# Mutating a nanobody against a Dysgonomonas cupin protein

The target is a cupin domain-containing protein from Dysgonomonas.

Target sequence: MDKISSKPFFISNQEPVYTIDKGVTRQFIGYTNDLMTVKVMFEKGAIGYLHKHVHTQSAYIAAGKFEVMINGETKVLIAGDGFLAESNIEHGVVCLESGIIIDTFTPIRKDFYETIKE

Starting nanobody, numbered sequentially along its chain: QVQLVESGGGLVQPGRSLRLSCAASGYDISTSAMAWYRQAPGKQRELVASIFFEGETDYADSVKGRFTISRDNGKNTVYLQMNSLKPEDTAVYYCNVILGGYWGQGTQVTVSS

A model of the two together, with the target as the first chain:
């Protein structure tokens, strides 16, 4: 019954930046119980290790260049490109040029939500 | 199950060469970036060389011009050719599937007169 909802607007220079891993940081763009969108910033050489989750993930490459593996198939993606990781499909990224991936998940990534400290 | 088995290490004199091999099973090395790391006693593990999906390579400054990473997709094997070896190259060398975080057990390289 707990309803989760972020603010309606994301002002990037005003929102907290969270460190996720070496060379990987995240900002929360918006979320409800039904979905979450995050902005993930990668330094060159940073790794989004292969993983899977029940959430469907739609990703947009806003900047940079990435080697992206989805279910054993690899493509090099640049700004304007994107990928879909359906529920429990293994995926990962290697950052080839510093960049930004916009990730949307359905349902909400509760594990990410629990990292919010404000 | 992913396995990486490194071989080809040994004791060599400075200035000599070694070729390391990393045989993979349970993972297709042609599908993503592969790397060699090394760790000297009392030091952090450091990246030595990477080979990416499209064949580009990258090297630590300390090994540029002396070491060459390559792979043979038909044998599912990654190589590290190490020329002009120096005592500071002494370390355990590890093969790594970058995206998977999978590691071999390592092979010892000792460069000593």

All structures and binding effects here are computed predictions, untested by experiment.

## Round 1

Q: True or false: G100R+G101P would cost the binder some of its binding.

A: True; a large loss is predicted. These CDR3 glycines only graze the target's L50 and Y49, respectively, and the variant cannot be placed reliably. Replacing both may restrict the loop's shape, but neither mutation can be blamed individually.

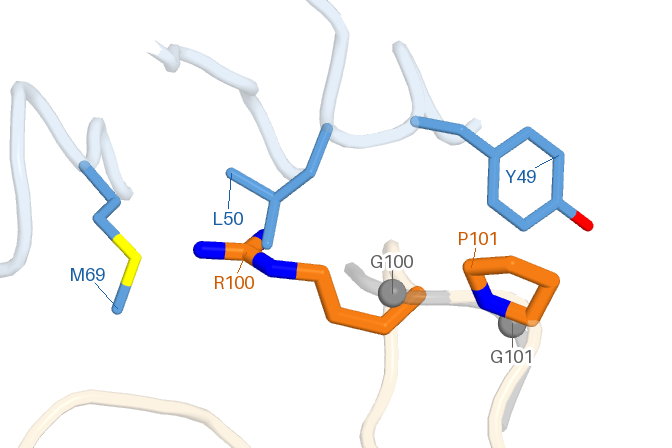
G100R+G101P overlaid on the earlier pose near Y49, L50 and M69, with old side chains gray, new ones orange and target residues blue. Throughout, dashed lines are the polar contacts of just the one model drawn; some don't hold up in repeat predictions, and the text doesn't count them.

## Round 2

Q: Could S32D loosen the binder's grip?

A: Yes, sharply, by prediction. In CDR1, S32 brushes the target's E67, M69 and T74. With aspartate, no dependable pose emerges, perhaps because its negative charge repels E67.

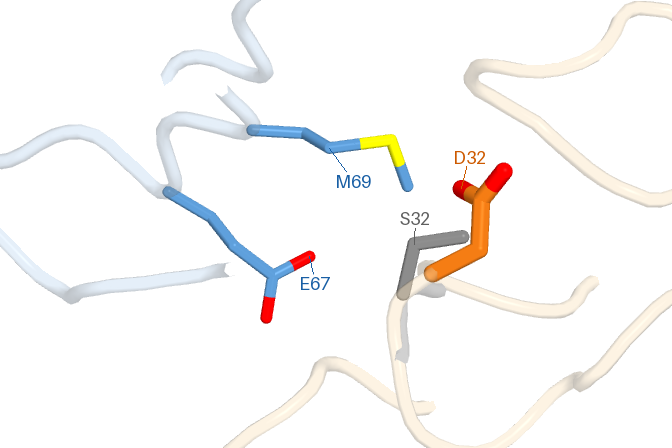
S32D beside the target's E67 and M69.

## Round 3

Q: True or false: F52P+L99W strengthens binding.

A: False; predicted binding is far weaker. F52 in CDR2 rests against the target's L96. L99 in CDR3 forms a backbone-to-backbone hydrogen bond with the target's L50 and nestles among L50, M69, G92, V93 and V94. The variant's placement is uncertain. Proline may distort CDR2, or tryptophan may overfill the leucine's niche.

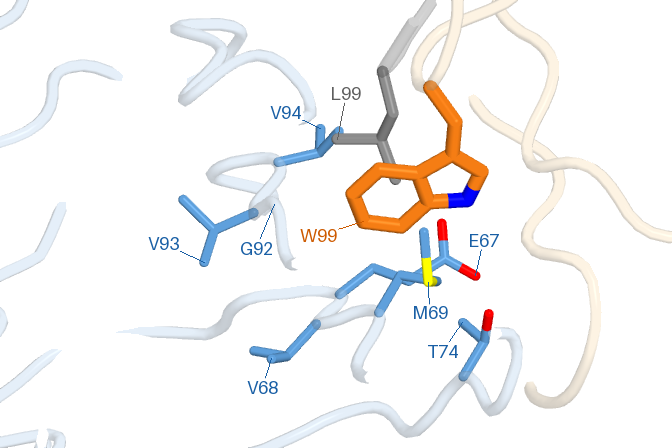
L99W among target residues including M69, G92, V93 and V94.

## Round 4

Q: Is I98M+G101P worth making?

A: Probably, yes; a gain in binding is predicted. In CDR3, M98 keeps isoleucine's contact with the target's I47, while P101 lies against the target's Y49, which glycine only skimmed. Proline rings suit aromatic surfaces and stiffen loops, though either mutation could supply the gain. Both join the running best.

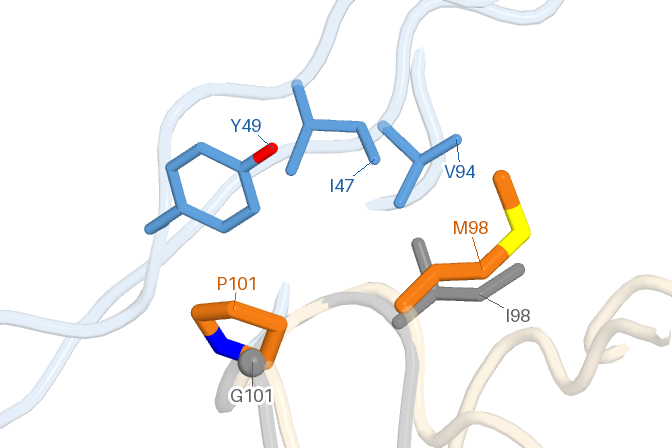
I98M+G101P with the target's I47, Y49 and V94.

## Round 5

Q: True or false: F53K would weaken binding.

A: True; the modelled loss is large. F53 in CDR2 hydrogen-bonds through its backbone to the target's E67 and leans on E67 and T74. Lysine yields no trustworthy pose, suggesting that a charge complementary to E67 cannot replace the ring's broad surface.

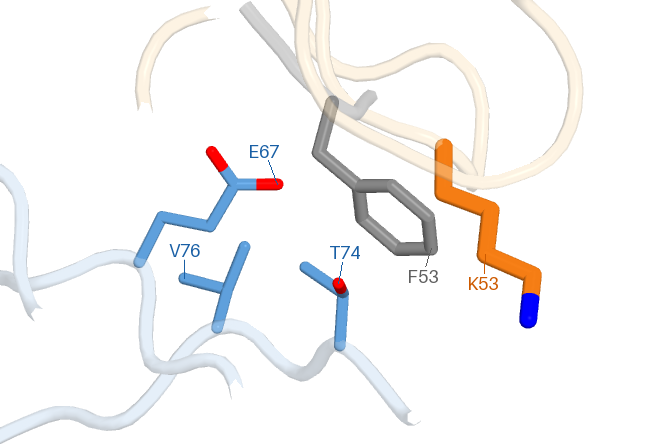
F53K near the target's E67, T74 and V76.

## Round 6

Q: Could F53L+M98A cost the binder some grip?

A: Yes, the predicted grip loosens greatly, and the binding position becomes unclear. Leucine lacks the flat ring that covers the target's E67 and T74, and alanine offers less reach toward the target's I47. Either loss could be responsible.

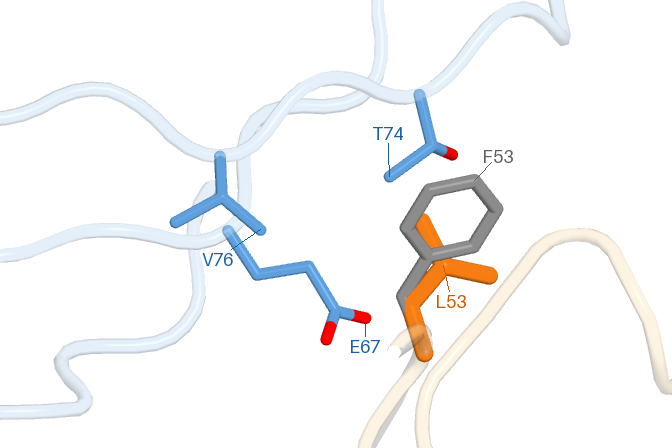
F53L overlaid on the earlier pose beside the target's E67, T74 and V76.

## Round 7

Q: True or false: A33K improves binding.

A: False; binding is expected to drop steeply. The backbone of A33 in CDR1 hydrogen-bonds to the target's E67. Lysine leaves no convincing pose, possibly because so close an approach allows little room for a long side chain.

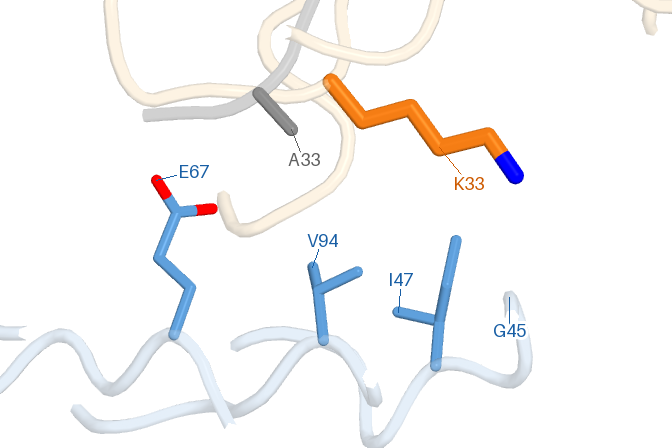
A33K near the target's G45, I47, E67 and V94.

## Round 8

Q: Is E54D worth making?

A: Not for binding; little change is expected. This CDR2 residue touches the target's V76 as either glutamate or the shorter aspartate, so exact length seems unimportant. The running best keeps E54.

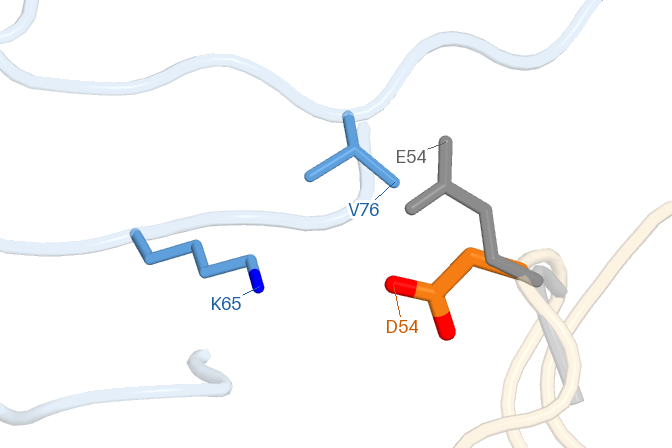
E54D beside the target's K65 and V76.

## Round 9

Q: True or false: F52Q would cost the binder some binding.

A: True; the computed loss is large. Phenylalanine meets the target's L96, whereas the glutamine variant has no reliable placement. A polar amide is probably a poor partner for that nonpolar side chain.

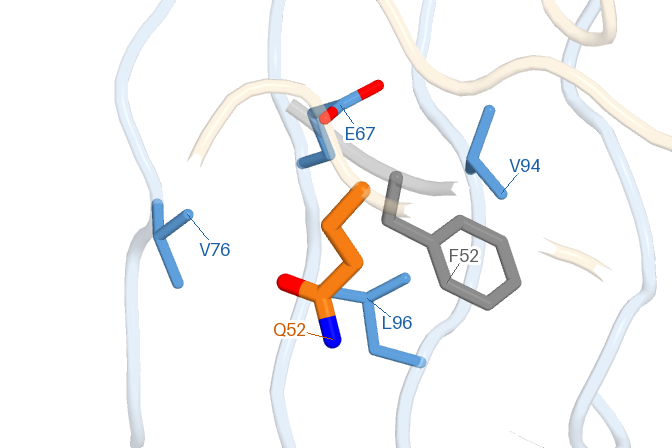
F52Q near the target's E67, V76, V94 and L96.

## Round 10

Q: Could F52W loosen the grip?

A: Yes, severely, according to the prediction. Tryptophan remains aromatic, yet the modelled pose, including the contact with the target's L96, becomes doubtful. Size and shape appear to matter as well as nonpolar character.

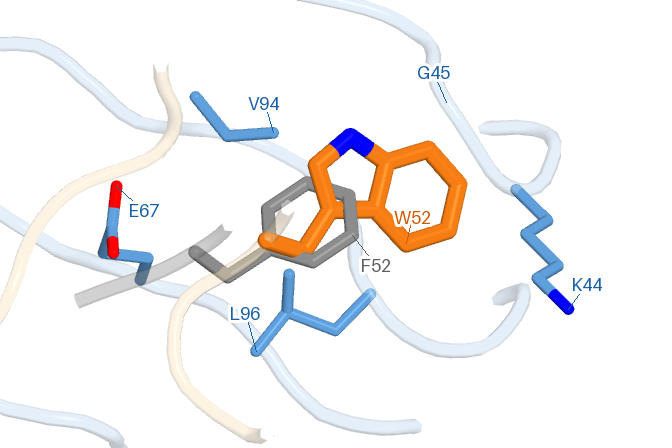
F52W among target residues including K44, V94 and L96.

## Round 11

Q: True or false: F52N strengthens binding.

A: False; predicted binding falls heavily, with no credible pose. Short, polar asparagine presumably cannot cover the target's L96. Together, the substitutions here suggest a close fit to phenylalanine.

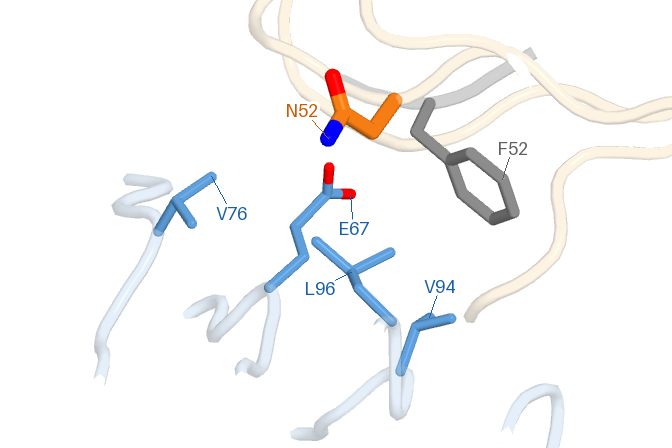
F52N near the target's E67, V94 and L96.

## Round 12

Q: Is G100R worth making on its own?

A: Probably, yes; stronger binding is predicted. Glycine only brushes the target's Y49 and L50. Arginine lies along L50 and forms a salt bridge with the target's E90, plausibly using both its hydrocarbon stem and its charged tip. It joins the running best.

That design now contains the pair that fared badly in round 1. The only sequence difference is I98M, so the effect seems to depend on this neighbour, though the contacts do not show why.

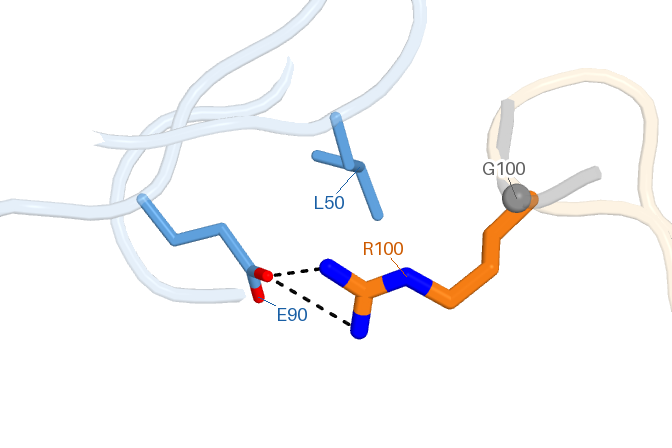
G100R with the target's L50 and E90.

## Round 13

Q: True or false: S32D would weaken the updated running best.

A: True; a large loss is again predicted. Serine's light contacts with the target's E67, M69 and T74 shrink to a graze of M69, and the binder's A33 loses its backbone hydrogen bond to E67. This fits repulsion between the acids disturbing a neighbouring contact.

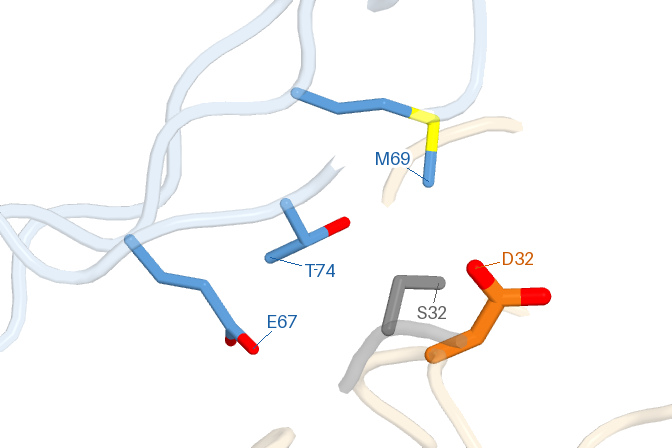
S32D near the target's E67, M69 and T74.

## Round 14

Q: Could D28T cost the binder some grip?

A: No, the predicted grip stays about the same. Neither residue at this CDR1 position makes lasting contact with the target. The binder's T31 gains contact with the target's M69, without evident benefit, and D28 stays.

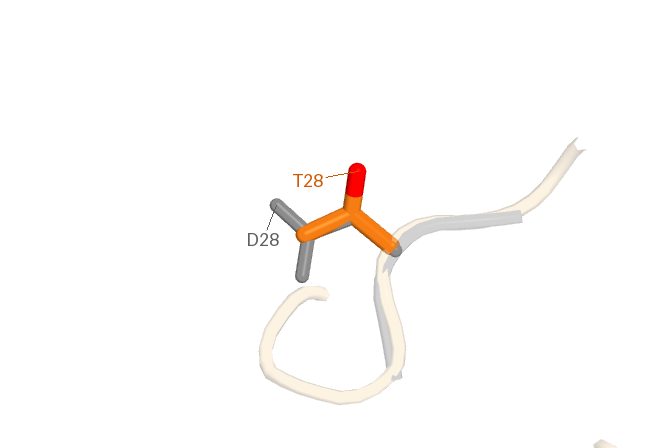
D28T, with no target residue close enough to draw.

## Round 15

Q: True or false: E54K+L99H strengthens binding.

A: False; modelled binding is much weaker. K54 still touches the target's V76. H99 keeps the backbone bond to the target's L50 and most of leucine's packing, loses G92, and gains packing and a hydrogen bond with E67. The binder's D58 also meets the target's K44.

Added contacts evidently need not help. Polar histidine may suit the largely nonpolar niche poorly, or the charge reversal at 54 may hurt; this round cannot separate them.

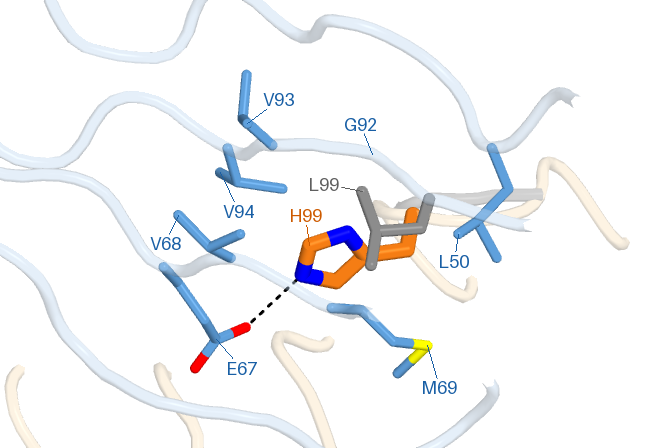
L99H among target residues including L50, E67, M69 and V94.

## Round 16

Q: Is E54A worth making?

A: Not for binding; essentially no change is expected. Alanine hardly reaches the target's V76, suggesting that glutamate's contact and charge contribute little. The running best is unchanged.

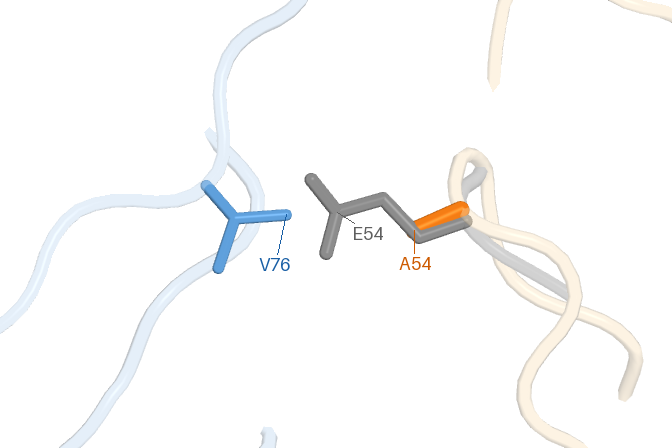
E54A beside the target's V76.

## Round 17

Q: True or false: I29V would cost the binder some binding.

A: False; it is predicted to gain binding. Neither side chain at this CDR1 position steadily touches the target, so contacts do not explain the result. The smaller valine might subtly reshape the loop. It is carried forward.

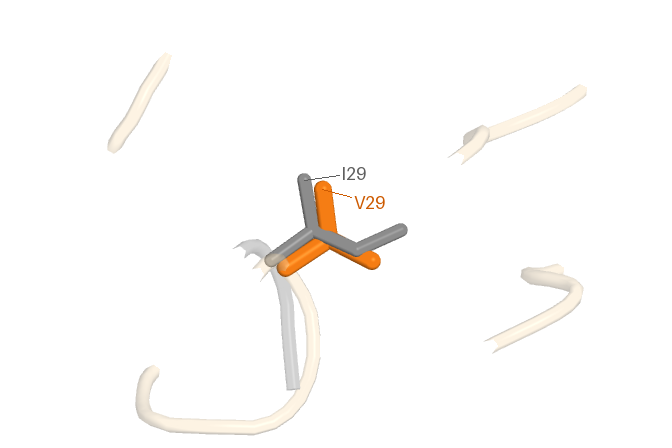
I29V, with no target residue close enough to draw.

## What this target wants from a binder

The best design overall carries I29V+I98M+G100R+G101P. It is predicted to bind far better than the starting nanobody, with a confidently modelled interface.

Final sequence: QVQLVESGGGLVQPGRSLRLSCAASGYDVSTSAMAWYRQAPGKQRELVASIFFEGETDYADSVKGRFTISRDNGKNTVYLQMNSLKPEDTAVYYCNVMLRPYWGQGTQVTVSS

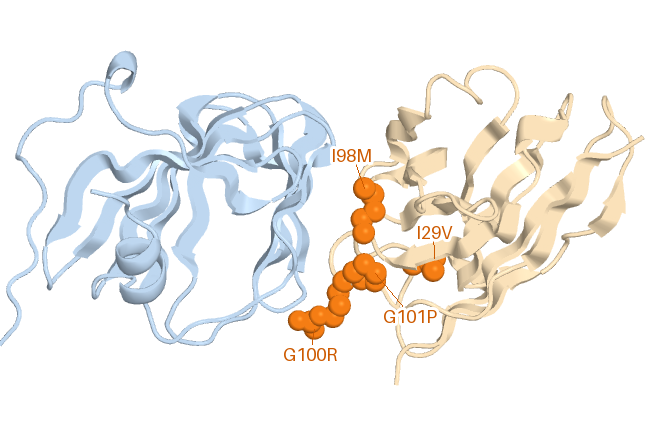
The final complex, with the target pale blue, the binder pale orange and the mutated side chains as orange spheres.

In CDR3, the predictions favor leucine at 99, backbone-bonded to the target's L50 and seated among L50, M69, G92, V93 and V94. Around it they favor M98 against the target's I47, R100 bridging to E90, and P101 against Y49. These belong together, since the arginine and proline fare poorly with isoleucine at 98.

In CDR2, they favor phenylalanine at both 52, against the target's V94 and L96, and 53, against E67 and T74. The binder's E56 also forms a salt bridge with the target's K65 in the final model, though no round tests it. Position 54 tolerates aspartate or alanine.

In CDR1, they favor valine at 29 and small, uncharged residues at 32 and 33. Backbone hydrogen bonds run from the binder's T31 to the target's T74, and from the binder's A33 and F53 to the target's E67.

The predictions argue against aspartate at 32, lysine at 33 or 53, and polar or larger side chains at 52. Replacing L99 also looks risky, although it is only tried alongside other mutations.